# Shaping a nanobody against a putative transcriptional regulator

Our target was a putative transcriptional regulator from Gammaproteobacteria, or possibly one domain of it.

Target sequence: MDLGQRVARVKQQNIALKPKEFQLLLLLVQNQGRVFHRDELLNKIWGYEAFPSTRTVDNHILHLRQKLPSLNIETHRGVGYRLREEQK

Starting nanobody: QVQLQESGGGLVQAGGSLRLSCAASGNIGSILIMGWYRQAPGKERELVAGILNGGSTEYADSVKGRFTISRDNAKNTVYLQMNSLKPEDTAVYYCAVLVIRSGGRRLYYLYWGQGTQVTVSS

Computed backbone of the complex, before any changes:
Amino acid sequence: MDLGQRVARVKQQNIALKPKEFQLLLLLVQNQGRVFHRDELLNKIWGYEAFPSTRTVDNHILHLRQKLPSLNIETHRGVGYRLREEQK
Amino acid sequence: QVQLQESGGGLVQAGGSLRLSCAASGNIGSILIMGWYRQAPGKERELVAGILNGGSTEYADSVKGRFTISRDNAKNTVYLQMNSLKPEDTAVYYCAVLVIRSGGRRLYYLYWGQGTQVTVSS
Repeated sequence: MDLGQRVARVKQQNIALKPKEFQLLLLLVQNQGRVFHRDELLNKIWGYEAFPSTRTVDNHILHLRQKLPSLNIETHRGVGYRLREEQK
Repeated sequence: QVQLQESGGGLVQAGGSLRLSCAASGNIGSILIMGWYRQAPGKERELVAGILNGGSTEYADSVKGRFTISRDNAKNTVYLQMNSLKPEDTAVYYCAVLVIRSGGRRLYYLYWGQGTQVTVSS
């Protein structure tokens, strides 16, 4: 009987993040509370070799917010994003 | 409150191996992400590896192929197997966990361990 697994599945939700979404989240965690400029995020996660636009960063943030509702990722207009330092 | 207990650091010769462990205890709730970060003297903290509750992993480029992250959800423990160690891997290694709590609404909390020293001599 795998009753323990069923209980664990009810309490846990598996979150499927694409590789770049997970890499982005892990970077925001690295320096919680720091505002990362969008160009900085682009360089650190994608590098400049493919030259994806900063829209790619914005789309990944959107997907993180959709997949992890209430995670406190702040938009700093004209600058970038931060994972809030405050705990809720 | 969540508490993180790191272990497994130490001094090792280049080419050697170490295995780090980090056990989470307390009012854990559900752990979404467990990860390892490191900070060398005078440098910024950097990602080493992260693992989702479903098992998907991500690694820093500098450690791919040498380090393996794994987790034991029943023990709320994350491991970092570090092989082919280089002097450049010398740093304090920090465990991090992102937990989910449901106290009426779903909230996310990030916790950090105290760090464990890894020193790789040439």

The site centered on a target helix bearing Phe22, Leu25, Leu26 and Val29, flanked by loops. All structures and binding outcomes here were computed predictions, with nothing measured in an assay.

Each design applied replacements to the best nanobody so far, which we call the working design. Numbering runs sequentially along each chain, without an antibody scheme.

## 1. I31R

We began with I31R in CDR1, where isoleucine only grazed target Gln12. Predicted binding trailed that of the starting nanobody by far. No reliable pose emerged, which so faint a contact hardly explained.

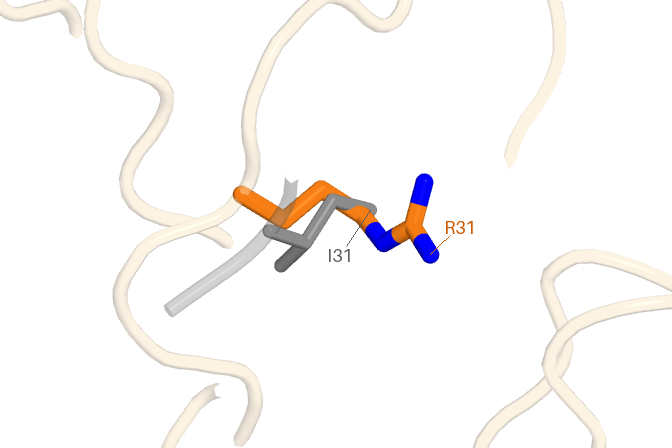
I31R, with no target residue near enough to draw; close-ups show old side chains in gray, new in orange and target residues in blue. Each close-up shows one of several predicted models, with close polar atoms joined by dashes; only those that persist from model to model count as bonds in the text.

## 2. I33V and T57G

Binder Ile33 rested against target Phe22 and Leu25, while Thr57 in CDR2 brushed that same phenylalanine. With both replaced, the nanobody was predicted to bind far more loosely. It found no convincing placement, perhaps because valine underfilled the contact or glycine slackened CDR2.

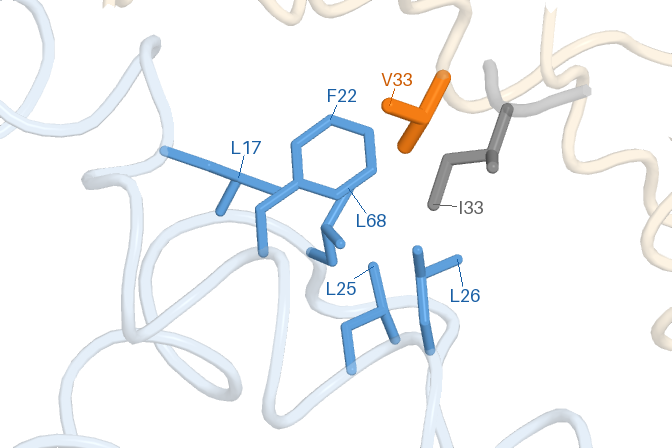
I33V amid target Phe22, Leu25 and Leu26.

## 3. R106S

In CDR3, Arg106 lightly touched target Gln13 and Ser70. The predicted effect of R106S was detrimental. Serine kept only the Ser70 contact, and binder Tyr108 lost its hydrogen bond to the target's Pro69 backbone, suggesting an indirect disturbance of the loop.

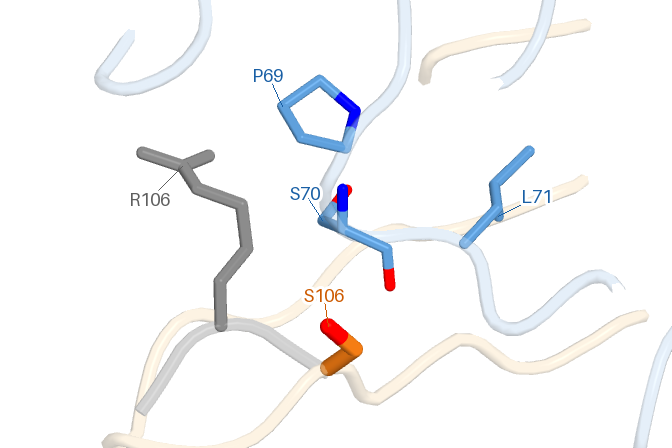
R106S near target Pro69, Ser70 and Leu71.

## 4. L32T and E58D

Leu32 in CDR1 met target Ile15 and Leu68. Glu58 in CDR2 lay against target Pro19, Phe22 and Gln23, hydrogen bonding to the last. In modelled binding, these replacements were a large step backward. The pose became uncertain; reduced hydrophobic surface or aspartate's shorter reach could have been responsible.

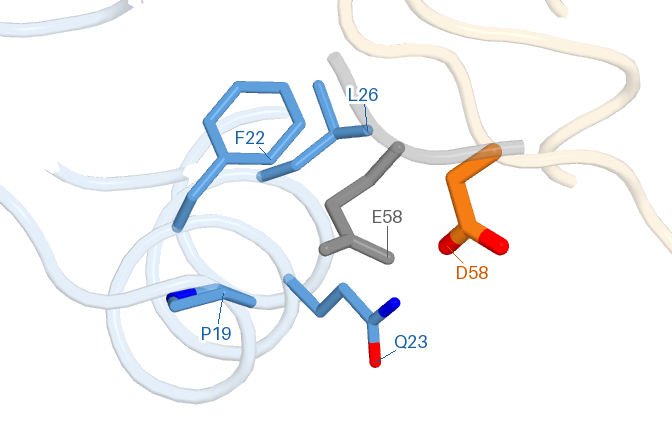
E58D beside target Pro19, Phe22 and Gln23.

## 5. E58D and Y109L

Here E58D, facing the target helix, accompanied a replacement of CDR3's Tyr109, which leaned on target Gln87 and Lys88. Predicted binding fell far behind the working design's, with no dependable pose. Suspicion fell on the recurring aspartate, though it was never tested alone.

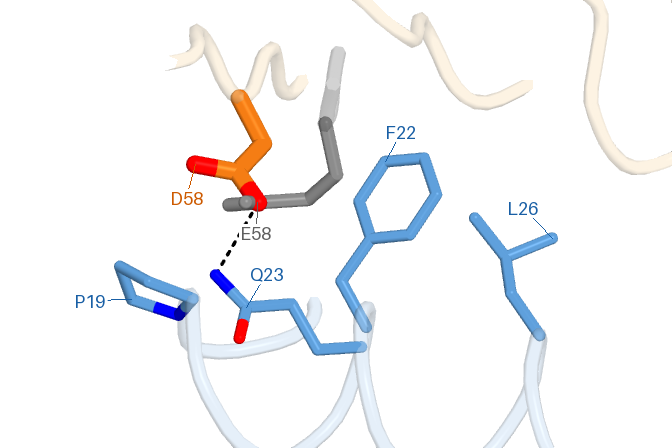
E58D with target Phe22, Gln23 and Leu26.

## 6. N53Q and Y109Q

Asn53 in CDR2 touched target Asn14 and hydrogen bonded to the neighboring Gln13 backbone, while binder Tyr109 met the target's tail. Two glutamines gave a much looser predicted binder that could not be placed reliably. Either an overlong amide or the missing ring might explain this.

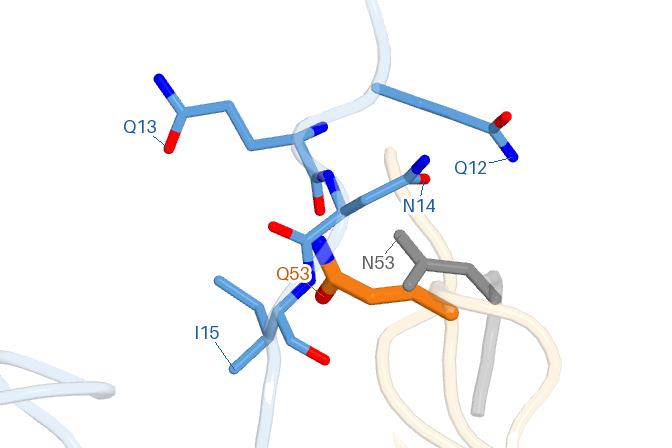
N53Q near target Gln13, Asn14 and Ile15.

## 7. L110I

Still on the starting nanobody, we came to CDR3's Leu110, which sat against target Val29 and Gln32. The predicted effect of L110I was favorable, and this became the working design.

Isoleucine kept both neighbors and added target Leu83, so its branching probably fitted better. Binder Arg106 also gained a backbone hydrogen bond to target Ser70, while binder Tyr108 lost its bond to target Pro69, which was apparently dispensable.

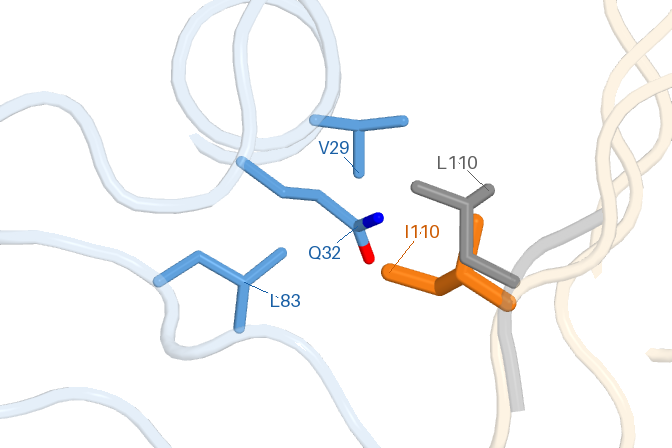
L110I among target Val29, Gln32 and Leu83.

## 8. L52T and E58K

In CDR2, Leu52 covered target Leu17 and Phe22, and binder Glu58 still bonded to target Gln23. This pair was a major setback for predicted binding and left no trustworthy pose. Lost hydrophobic cover and reversed charge were both plausible causes.

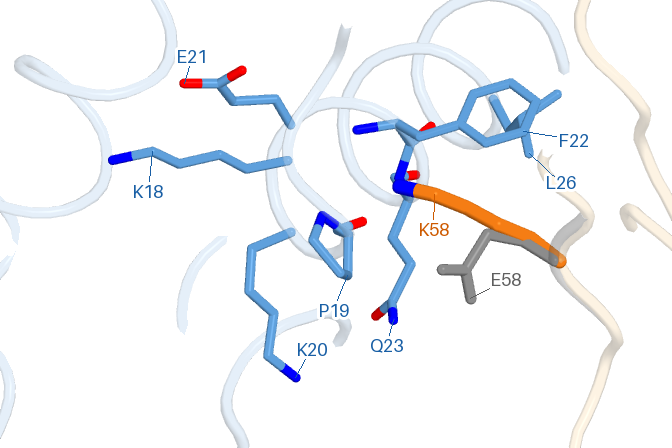
E58K near target Lys18, Lys20, Phe22 and Gln23.

## 9. L52F and T57S

Binder Leu52, against target Leu17 and Phe22, now changed alongside binder Thr57, which skimmed that phenylalanine. Computed binding trailed the working design's.

The new ring added target Ile15, and serine kept the light contact. However, binder Ser30 and Asn53 lost hydrogen bonds to the target backbone at Lys11 and Gln13, possibly because extra bulk displaced that loop.

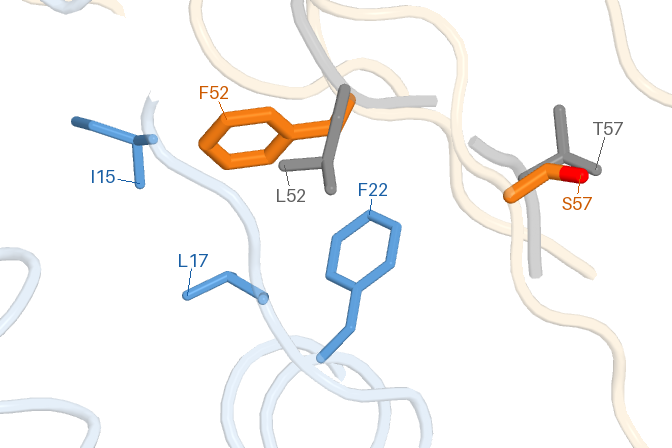
L52F and T57S with target Ile15, Leu17 and Phe22.

## 10. I33Y and S56L

Binder Ile33 nestled against target Phe22 and Leu25, and CDR2's Ser56 just reached the former. Enlarging both produced a far looser predicted binder with no settled pose. Since valine at 33 had also fared badly, that position may have required a close fit, though neither replacement was isolated.

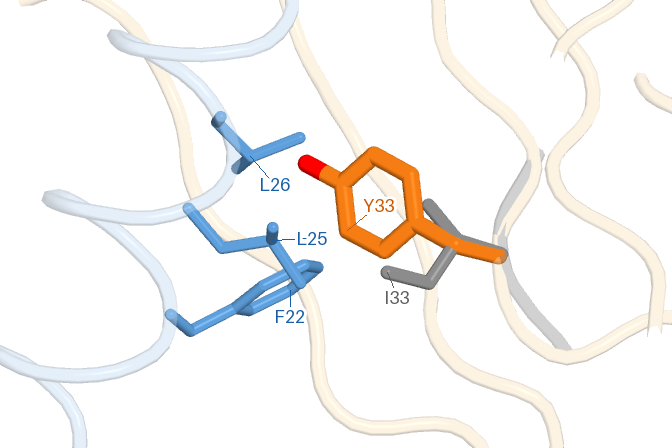
I33Y against target Phe22, Leu25 and Leu26.

## 11. G50S

Gly50 in CDR2 made only glancing contact with target Phe22 and Leu26. The modelled effect of G50S was severely detrimental, and no credible complex appeared. Probably there was little room for a side chain, particularly a polar one, against this hydrophobic face.

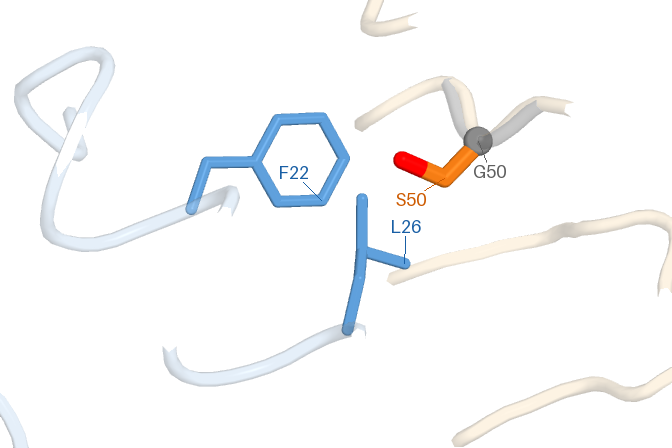
G50S facing target Phe22 and Leu26.

## 12. Y108K and I110T

In CDR3, Tyr108 lay along target Leu68 through Leu71, and Ile110 met target Val29, Gln32 and Leu83. In predicted binding, the pair was a large improvement, and both replacements entered the working design.

The pose shifted. Binder Lys108 merely brushed target Glu85 and Glu86, while binder Thr110 hydrogen bonded to target Gln32. Binder Ile100, Arg101 and Arg105 picked up target Ser70, Gln87 and Lys88, respectively. This new grip apparently outweighed the losses, including binder Glu44's salt bridge to target Arg34.

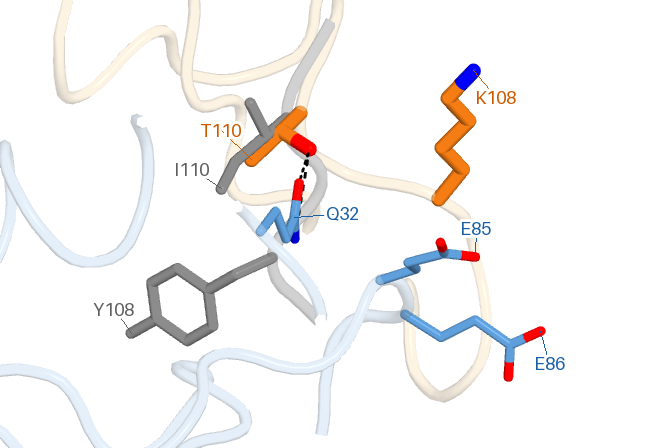
Y108K and I110T with target Gln32, Glu85 and Glu86.

## 13. T110I

T110I removed the hydroxyl that could hydrogen bond to target Gln32. Predicted binding resembled that of the working design, so threonine stayed. Isoleucine lay against target Gln32 and Leu83, seemingly trading polar contact for hydrophobic contact. That pointed to Y108K as the source of the preceding gain.

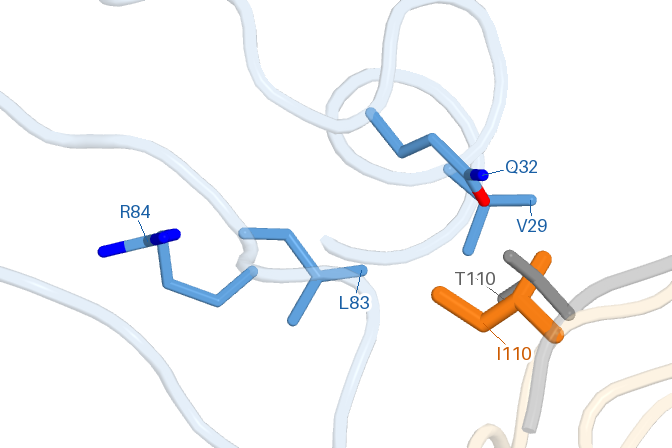
T110I beside target Val29, Gln32 and Leu83.

## 14. L107I and Y109S

Binder Leu107 now paired backbones with target Gln87. Binder Tyr109 sat among target Leu71, Leu83 and Glu85 through Gln87, hydrogen bonding to the target backbone at Asn72 and Arg84. Replacing both gave a much weaker predicted binder.

Isoleucine scarcely reached target Glu86, serine only grazed target Leu71, and other CDR3 contacts vanished. Losing the ring seemed the likelier cause, although L107I could have contributed.

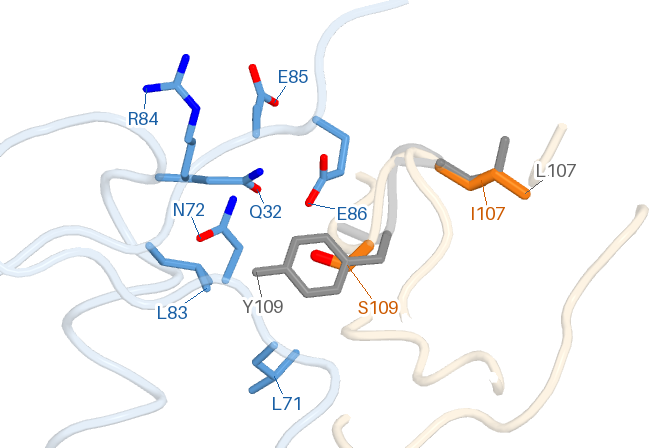
L107I and Y109S near target Leu71, Leu83 and Glu86.

## 15. R106K and Y109H

Binder Arg106 also paired backbones with target Gln87, and it changed together with Tyr109, the binder's ring between target Leu71 and the tail. The computed effect was strongly detrimental.

Lysine only skimmed target Glu86 and Gln87. Histidine kept target Leu71 and Glu86 but lost tyrosine's hydrogen bonds, perhaps for lack of reach. Either replacement could have loosened the loop.

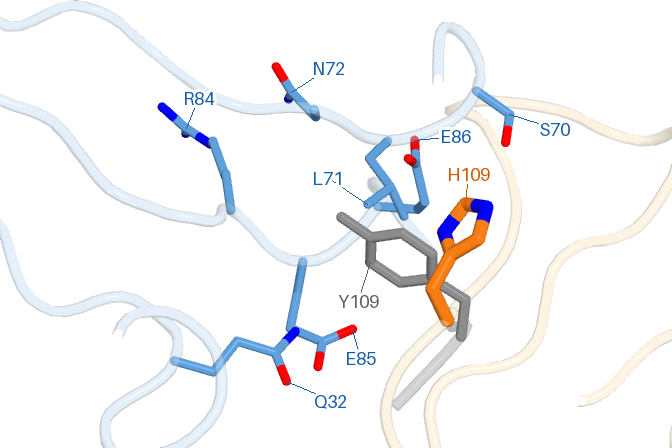
Y109H with target Leu71, Asn72, Arg84 and Glu86.

## 16. G54P and R101P

Gly54 in CDR2 brushed target Asn14, and the backbone of CDR3's Arg101 bonded to target Gln87. Two prolines were a large step backward in predicted binding.

Neither held a steady contact, and binder Arg106 lost its backbone pairing. Proline restricts backbone shape and lacks an amide hydrogen, so either loop may have been distorted.

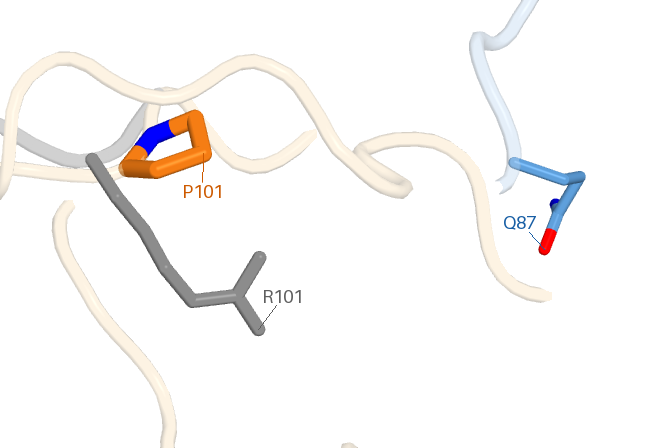
R101P beside target Gln87.

## 17. I100L

Ile100 in CDR3 rested on target Ser70. Predicted binding by the I100L variant lagged far behind the working design's. Leucine met target Leu71 instead, and binder Arg101 and Arg106 lost their bonds to target Gln87. Isoleucine's branching near the backbone may have braced the loop.

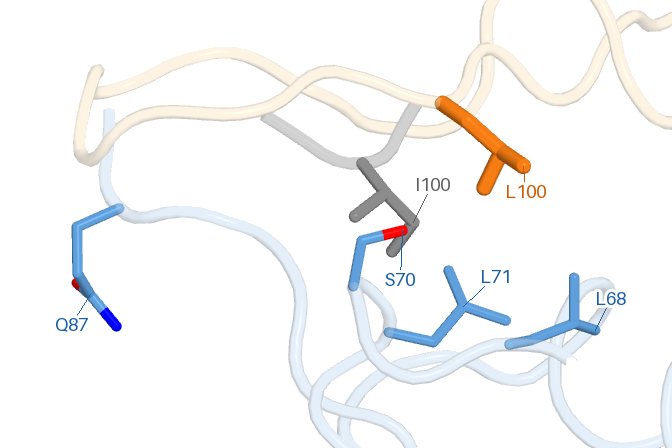
I100L near target Ser70, Leu71 and Gln87.

## 18. Y109E

Y109E alone replaced the ring lodged against target Leu71, Leu83 and the tail. The resulting nanobody was expected to bind far more loosely, and its pose was unresolved. Glutamate likely sacrificed aromatic packing while bringing negative charge near target Glu85 and Glu86.

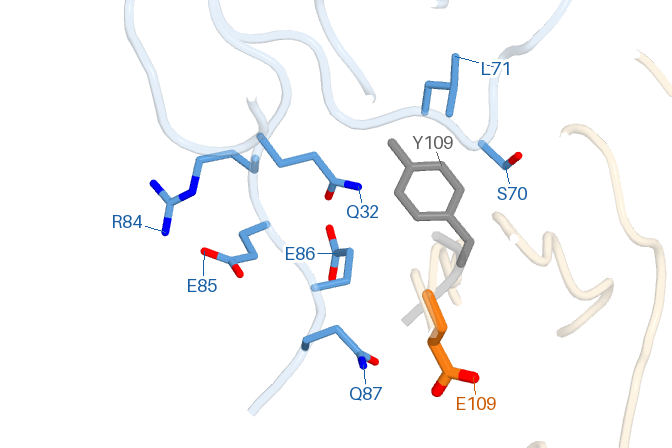
Y109E among target Leu71, Glu85 and Glu86.

## What the target wanted

The best was design 12, predicted to bind far better than the start and differing from it by Y108K and L110T.

Final sequence: QVQLQESGGGLVQAGGSLRLSCAASGNIGSILIMGWYRQAPGKERELVAGILNGGSTEYADSVKGRFTISRDNAKNTVYLQMNSLKPEDTAVYYCAVLVIRSGGRRLKYTYWGQGTQVTVSS

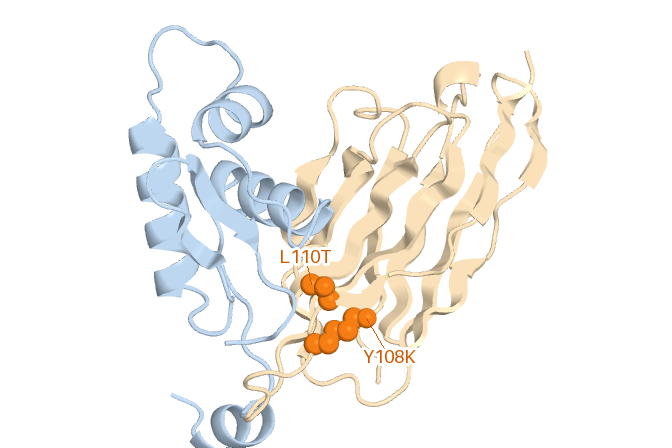
The final complex, with target in pale blue, binder in pale orange and side chains changed from the start as orange spheres.

Around the target helix and adjoining loops, the predictions favored aliphatic side chains at binder Leu32, Ile33 and Leu52, glycine at 50, and hydrogen bonds from binder Asn53 and Glu58, although most of this evidence came from paired replacements. Framework Tyr37, Arg45, Leu47 and Trp112, never varied, held the patch formed by target Leu26, Val29 and Gln30.

In CDR3, they favored isoleucine at 100, lysine over tyrosine at 108, and tyrosine at 109, offering both a ring and a hydroxyl. Binder residues 101, 106 and 107 held target Gln87 through their backbones, while position 110 accepted threonine or isoleucine.

The predictions discouraged arginine at binder position 31, crowding the helix, giving up the tyrosine at 109, and disturbing CDR3's backbone bonds, even through a replacement as mild as isoleucine to leucine.